Side-chain swaps in a minibinder against a HigA antidote protein

The target is a bacterial addiction module antidote protein of the HigA family, the antitoxin half of a toxin–antitoxin pair.

Target sequence: MVKKRIPPVHPGVYLKELLDELALSQYRLAKDIGVSAMRVNYVVNGKRPVTAELALRLGRYFGQNPRYWLNIQSRYDMDTVEDTLSDQVARQIRPLAVAVAAIA

Starting binder, 67 residues: SEEERLRELYIDLQELADKVQSAAEELREAGLLTPEEVERIAEEAFKRAEDISEKAVQEYLRRKAAQ

The predicted pose of the binder on its target:
Amino acid sequence: MVKKRIPPVHPGVYLKELLDELALSQYRLAKDIGVSAMRVNYVVNGKRPVTAELALRLGRYFGQNPRYWLNIQSRYDMDTVEDTLSDQVARQIRPLAVAVAAIA
Amino acid sequence: SEEERLRELYIDLQELADKVQSAAEELREAGLLTPEEVERIAEEAFKRAEDISEKAVQEYLRRKAAQ
């Protein structure tokens, strides 16, 4: 049985769902957290990451732990790298030989 | 209900502002707009979407208060 892969989910998907559920406009969010509407739109559309600074602003505004947004971003980053570079990394980098010998 | 219609208006307006920003980005990539011009266009589009939504909500509340 073949396991079904779930594509990486950008934090912007979660942000858009939250805004739509609250009927909170991107302009109103941007104004209230002190960033441009264009920046909010880029994040919502998956074109820019949630940085630590943006995570802090979002967490304060929505009453969430800022690490919530950073954890979603970190998972997205790792899923993306695994999808695109995992085979290349395995070919280019050997595990440390001393660590392998220590297991025996 | 009228609340559901207001929510659909909200969603439609966010989509329209998103499309305005996307079109401005395409013009920037073609060399027809500066990055600063794109930022102003995007800000105006999202502000207008908010203003229209606010007007609709205020009119709805005014009608309810008159009942």

The site is largely helical and covers target residues Leu19 to Glu21, Ala23 to Arg28, Lys31, Ser36 to Met38, Asn41, Tyr42 and Asn45. The binder faces it with two helices. All structures and binding outcomes here are computed, and none has been measured. Each design makes one swap in the best design so far, initially the starting binder, and is compared with it.

Binder Val38, on helix 2, only grazes target Met38. What does V38M do?

Prediction: Computed affinity decreases, and the model cannot place the binder with confidence. A longer, flexible side chain may be hard to accommodate at this edge of the interface.

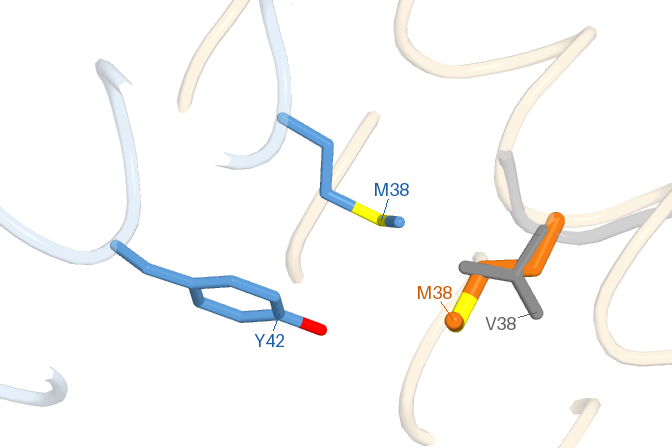
V38M beside target Met38 and Tyr42, with the old side chain gray, the new one orange and target residues blue. Throughout, dashed lines are the polar contacts of just the one model drawn; the text counts only contacts that most of the models share.

Binder Tyr10, on helix 1, hydrogen-bonds to target Asp20 and the backbone of Leu19 and Leu24, and lies against Asp20, Ala23, Leu24 and Ser25. How does Y10M fare?

Prediction: The design underperforms in silico, with no reliable bound arrangement. Methionine offers hydrophobic surface but probably cannot replace the ring and its hydrogen-bonding hydroxyl.

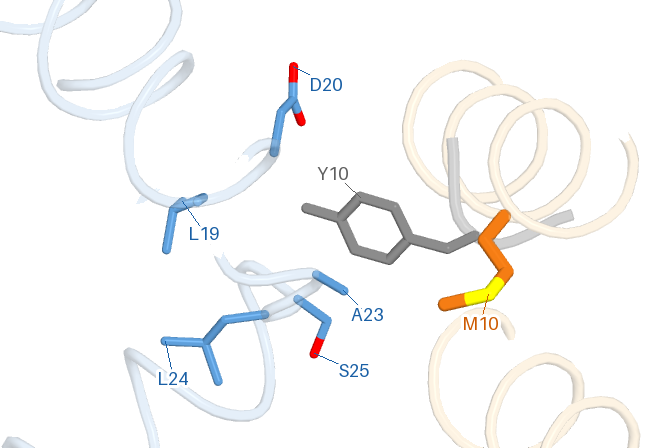
Y10M with target Leu19, Asp20, Ala23, Leu24 and Ser25.

Binder Gln21, on helix 1, rests against target Met38 and Asn41 and hydrogen-bonds to the latter. What follows from Q21Y?

Prediction: Modelled binding is much weaker, and the binder's placement is uncertain. A rigid aromatic ring may not fit where the slender amide does.

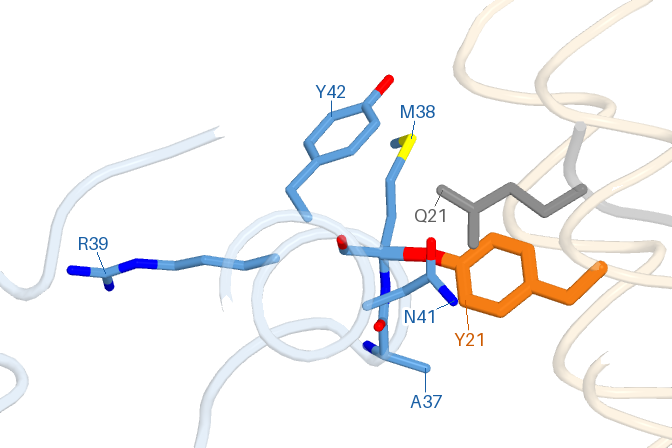
Q21Y among target residues including Met38, Asn41 and Tyr42.

Binder Phe46, on helix 2, nestles among target Gln26, Tyr27, Ala37 and Asn41. What happens with F46H?

Prediction: By the model, this design is far less likely to bind. No dependable complex emerges, plausibly because the smaller, more polar histidine fills the space poorly and is costlier to bury.

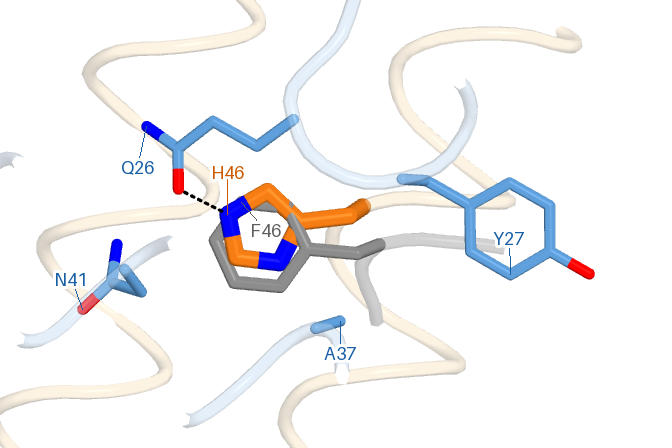
F46H with target Gln26, Tyr27, Ala37 and Asn41.

Binder Arg7, on helix 1, hydrogen-bonds to the backbone of target Asp20 and Glu21. What is the effect of R7D?

Prediction: Expected affinity decreases sharply, leaving the bound geometry unresolved. Aspartate cannot donate hydrogen bonds to backbone carbonyls, and these acidic target residues probably repel it.

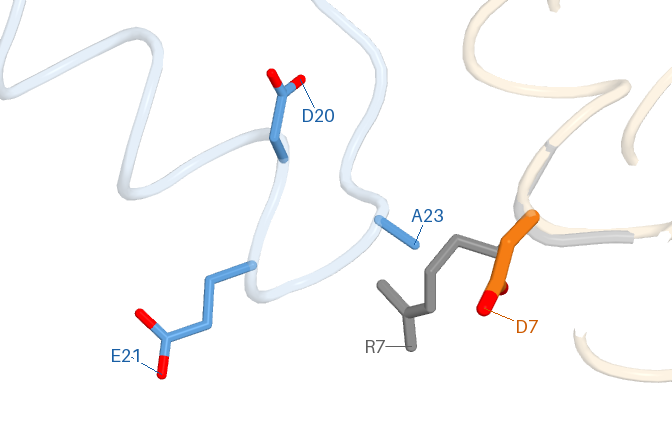
R7D laid onto the earlier design's pose, near target Asp20, Glu21 and Ala23.

Binder Glu39, on helix 2, leans on target Met38. How does E39V compare?

Prediction: It underperforms by a wide margin in silico and has no trustworthy pose. Valine is hydrophobic, but it branches at the beta carbon, next to the backbone, and may lack both glutamate's reach and its compatibility with a helix.

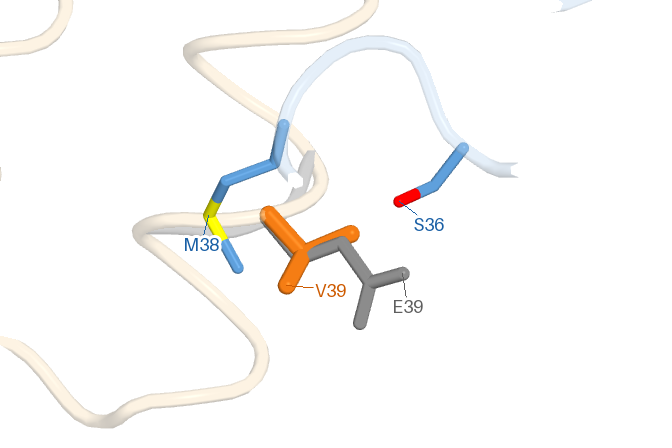
E39V laid onto the earlier design's pose, near target Ser36 and Met38.

Binder Val38 makes only glancing contact with target Met38. What does V38W bring?

Prediction: Binding is predicted to be much weaker, with no settled placement. Tryptophan costs more than methionine does here, which suggests limited room for bulk.

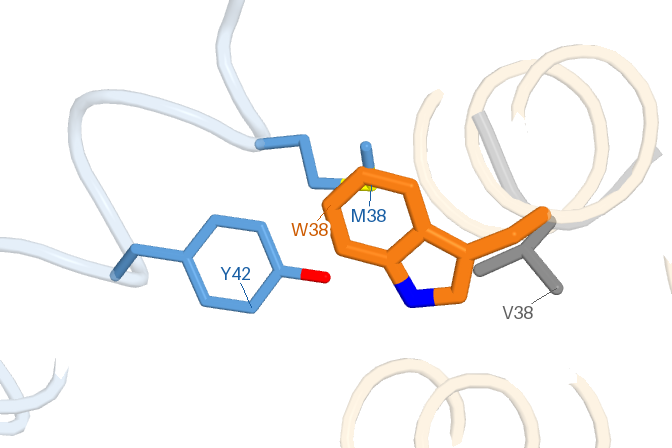
V38W overlaid on the earlier pose, with target Met38 and Tyr42.

Binder Arg7 reaches the backbone of target Asp20 and Glu21. How does R7W fare?

Prediction: The model finds binding far less likely and gives no convincing complex. Tryptophan adds no negative charge, so repulsion cannot be the whole story at this position. Its rigid ring probably cannot mimic arginine's flexible, positively charged tip.

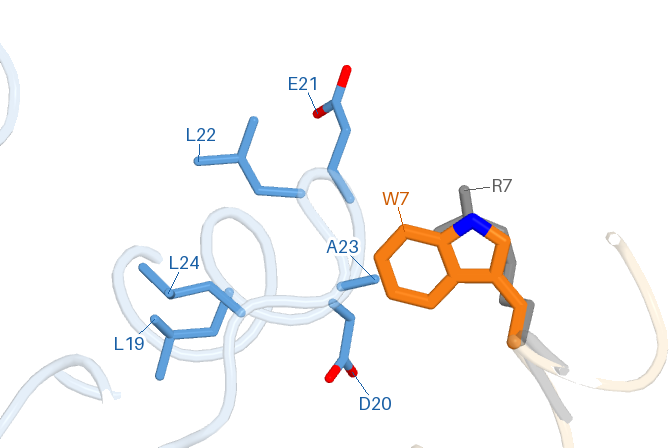
R7W overlaid on the earlier pose, with target Leu19 through Leu24.

Binder Asp18, on helix 1, hydrogen-bonds to target Asn41 and Asn45. What does D18S do?

Prediction: Computed affinity increases, and D18S is carried forward. Ser18 keeps the same partners, while binder Gln21 gains a hydrogen bond to the backbone of target Met38. A small neutral hydroxyl may satisfy the asparagines without the cost of partly burying a charge.

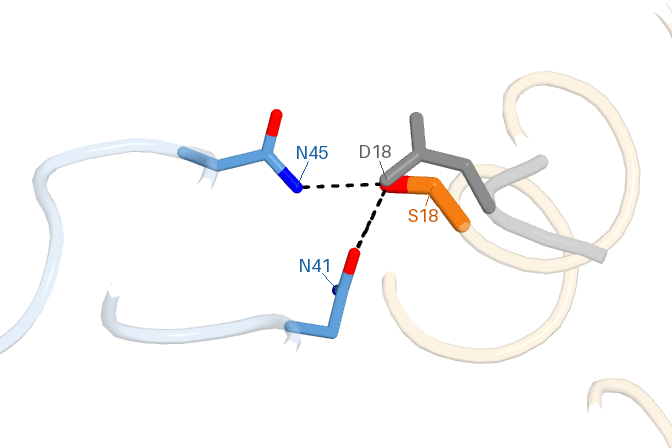
D18S with target Asn41 and Asn45.

In the best design so far, binder Arg7 hydrogen-bonds to the backbone of target Asp20. What follows from R7P?

Prediction: Modelled binding is weaker. Pro7 makes no consistent contact with the target, so the lost hydrogen bond is a likely cause. Proline can also distort a helix.

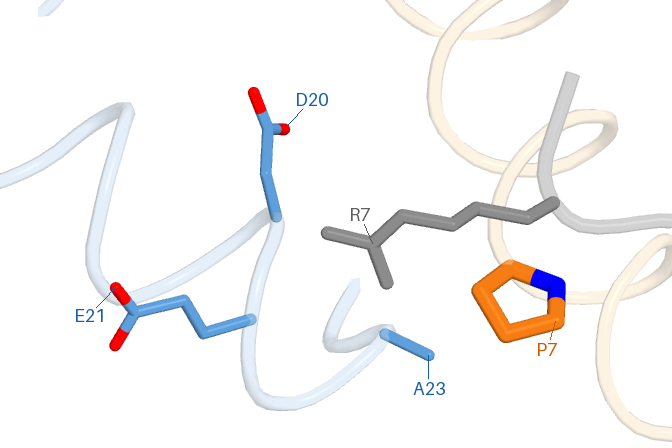
R7P near target Asp20, Glu21 and Ala23.

Binder Lys47, on helix 2, lies against target Tyr27. How does K47Q compare?

Prediction: The swap underperforms in silico. Gln47 still touches Tyr27, and binder Val38 now rests on target Met38, so the contacts do not explain the decline.

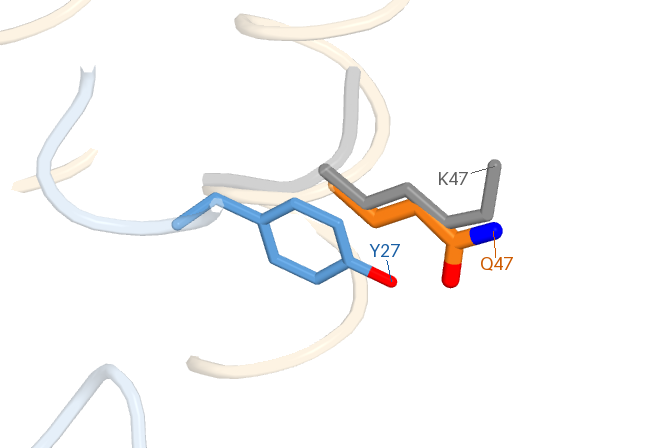
K47Q beside target Tyr27.

Binder Gln14, on helix 1, touches target Ser25 and hydrogen-bonds to the backbone of Gln26. What happens with Q14L?

Prediction: There is a large decrease in predicted affinity, and the pose becomes uncertain. Leucine has no polar group, so it may cover part of the target backbone while leaving it without a hydrogen-bond partner.

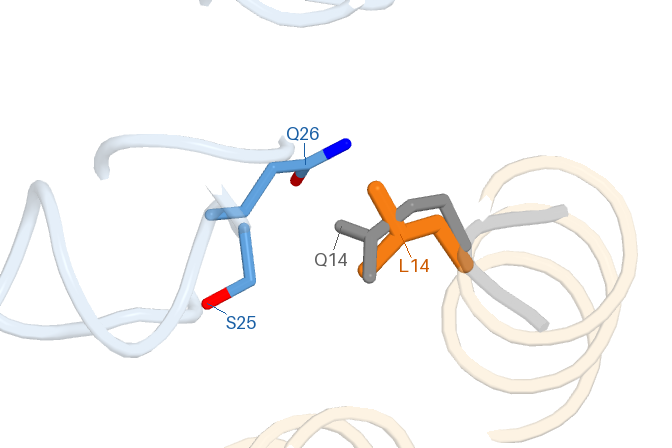
Q14L overlaid on the earlier pose, with target Ser25 and Gln26.

Binder Arg7 has the backbone of target Asp20 as its hydrogen-bond partner. What is the effect of R7N?

Prediction: The design is much less likely to bind, by the model, which cannot dock it reliably. Asparagine can donate hydrogen bonds but is uncharged and probably too short. Every replacement tried here points to arginine's reach and charge, though the contacts do not show why proline costs less.

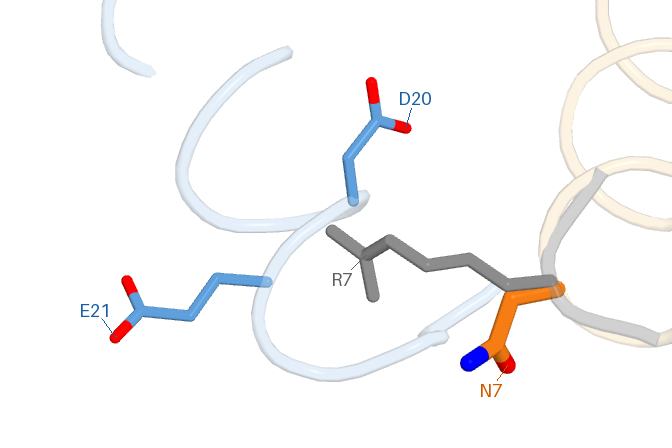
R7N overlaid on the earlier pose, with target Asp20 and Glu21.

Binder Glu25, on helix 1, hydrogen-bonds to target Tyr42. How does E25I fare?

Prediction: Computed binding is far weaker, with no well-defined complex. Isoleucine cannot accept a hydrogen bond from the tyrosine hydroxyl, and hydrophobic surface is apparently no substitute.

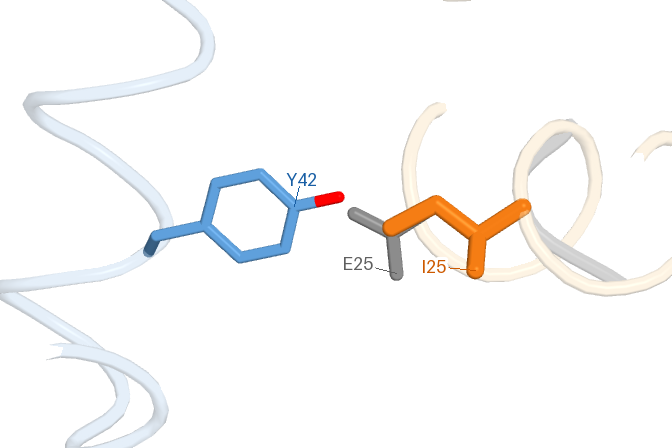
E25I overlaid on the earlier pose, with target Tyr42.

Starting from the same hydrogen bond between binder Glu25 and target Tyr42, what does E25D do?

Prediction: It outperforms the best design so far in silico, and E25D joins D18S. Asp25 retains the hydrogen bond and also sits against Tyr42. The shorter side chain may present the same carboxylate with less flexibility to lose on binding.

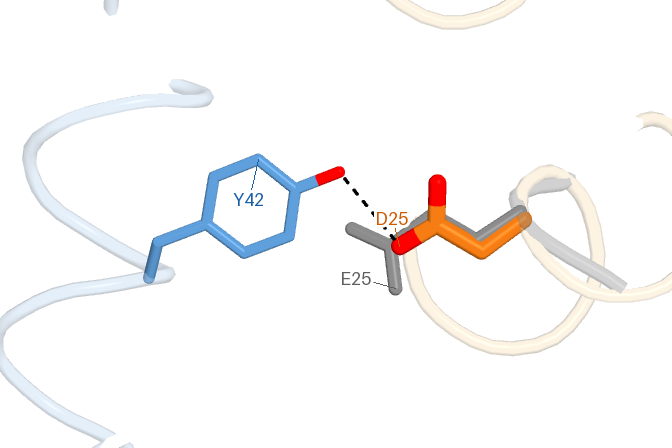
E25D beside target Tyr42.

Binder Glu39 still lies against target Met38. What follows from E39I?

Prediction: Modelled affinity decreases steeply, and the binder has no reliable position. Isoleucine is larger than valine but shares its beta branch and lack of charge, either of which could account for both results.

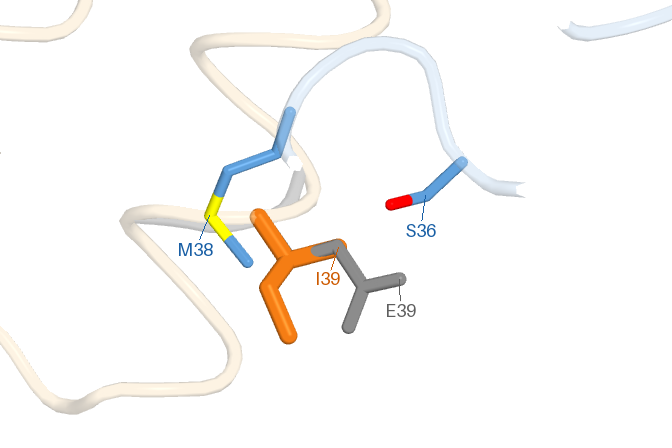
E39I overlaid on the earlier pose, with target Ser36 and Met38.

Binder Glu50, on helix 2, hydrogen-bonds to target Ser25, touches Tyr27 and forms a salt bridge with Arg28. How does E50H compare?

Prediction: Binding is predicted to be stronger, and E50H is kept. His50 gives up the salt bridge but preserves the hydrogen bond and lies against both Ser25 and Tyr27. Elsewhere, binder Glu43 gains a hydrogen bond to the backbone of target Ala37, while binder Tyr10 loses its contact with target Ser25. The ring's fit may outweigh the salt bridge, since such pairs often add little when exposed to water.

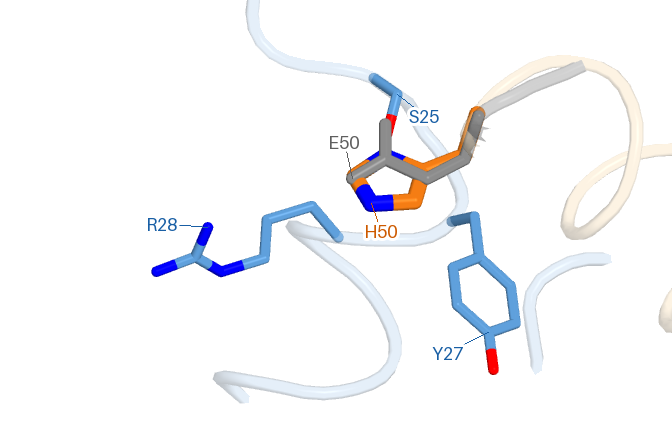
E50H with target Ser25, Tyr27 and Arg28.

Binder His50 now hydrogen-bonds to target Ser25 and rests on Ser25 and Tyr27. What happens with H50T?

Prediction: The design underperforms heavily in silico, with no dependable bound arrangement. Threonine can hydrogen-bond, but it is probably too short to span Ser25 and Tyr27 as histidine and glutamate do.

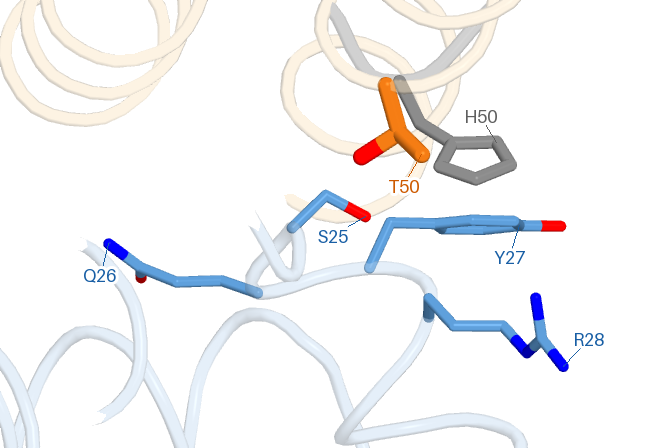
H50T overlaid on the earlier pose, with target Ser25, Gln26, Tyr27 and Arg28.

The best design overall carries D18S, E25D and E50H. Its predicted binding is far stronger than that of the starting binder, and its interface is modelled with confidence.

Final sequence: SEEERLRELYIDLQELASKVQSAADELREAGLLTPEEVERIAEEAFKRAHDISEKAVQEYLRRKAAQ

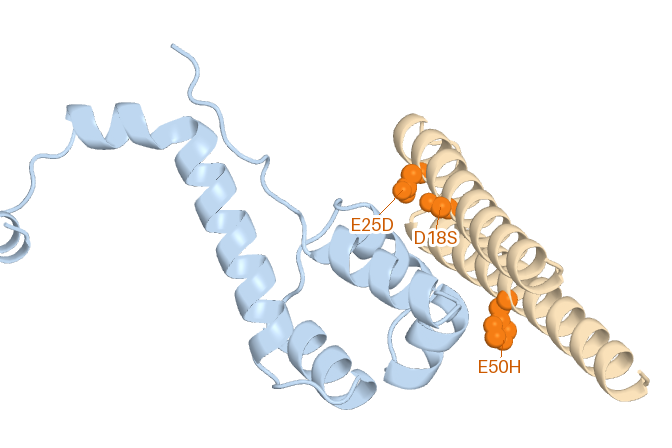
The whole final complex, with the target pale blue, the binder pale orange and side chains that differ from the start as orange spheres.

On binder helix 1, the predictions favor hydrogen-bonding groups held at suitable distances. Arg7 reaches the backbone of target Asp20, Tyr10 brings a ring and hydroxyl to the target patch from Leu19 to Leu24, and Gln14 offers an amide to the backbone of target Gln26. Further along, small neutral Ser18 serves target Asn41 and Asn45, slender Gln21 fits target Met38 and Asn41, and short acidic Asp25 meets target Tyr42.

On binder helix 2, they favor a hydrophobic ring, Phe46, among target Gln26, Tyr27, Ala37 and Asn41, and a polar ring, His50, against target Ser25 and Tyr27. Binder Glu39 and Ala42 cover target Met38, with binder Val38 staying compact nearby, while binder Glu43 and Lys47 lie against target Tyr27.

The predictions argue against trading hydrogen-bonding side chains for hydrophobic ones at binder positions 7, 10, 14 and 25, adding bulk at 21 or 38, and placing beta-branched residues at 39 or 50. They also disfavor short side chains at 7, histidine at 46 and glutamine at 47. The favored swaps all keep an existing hydrogen-bond partner on the target while changing the size, shape or charge of the side chain that meets it.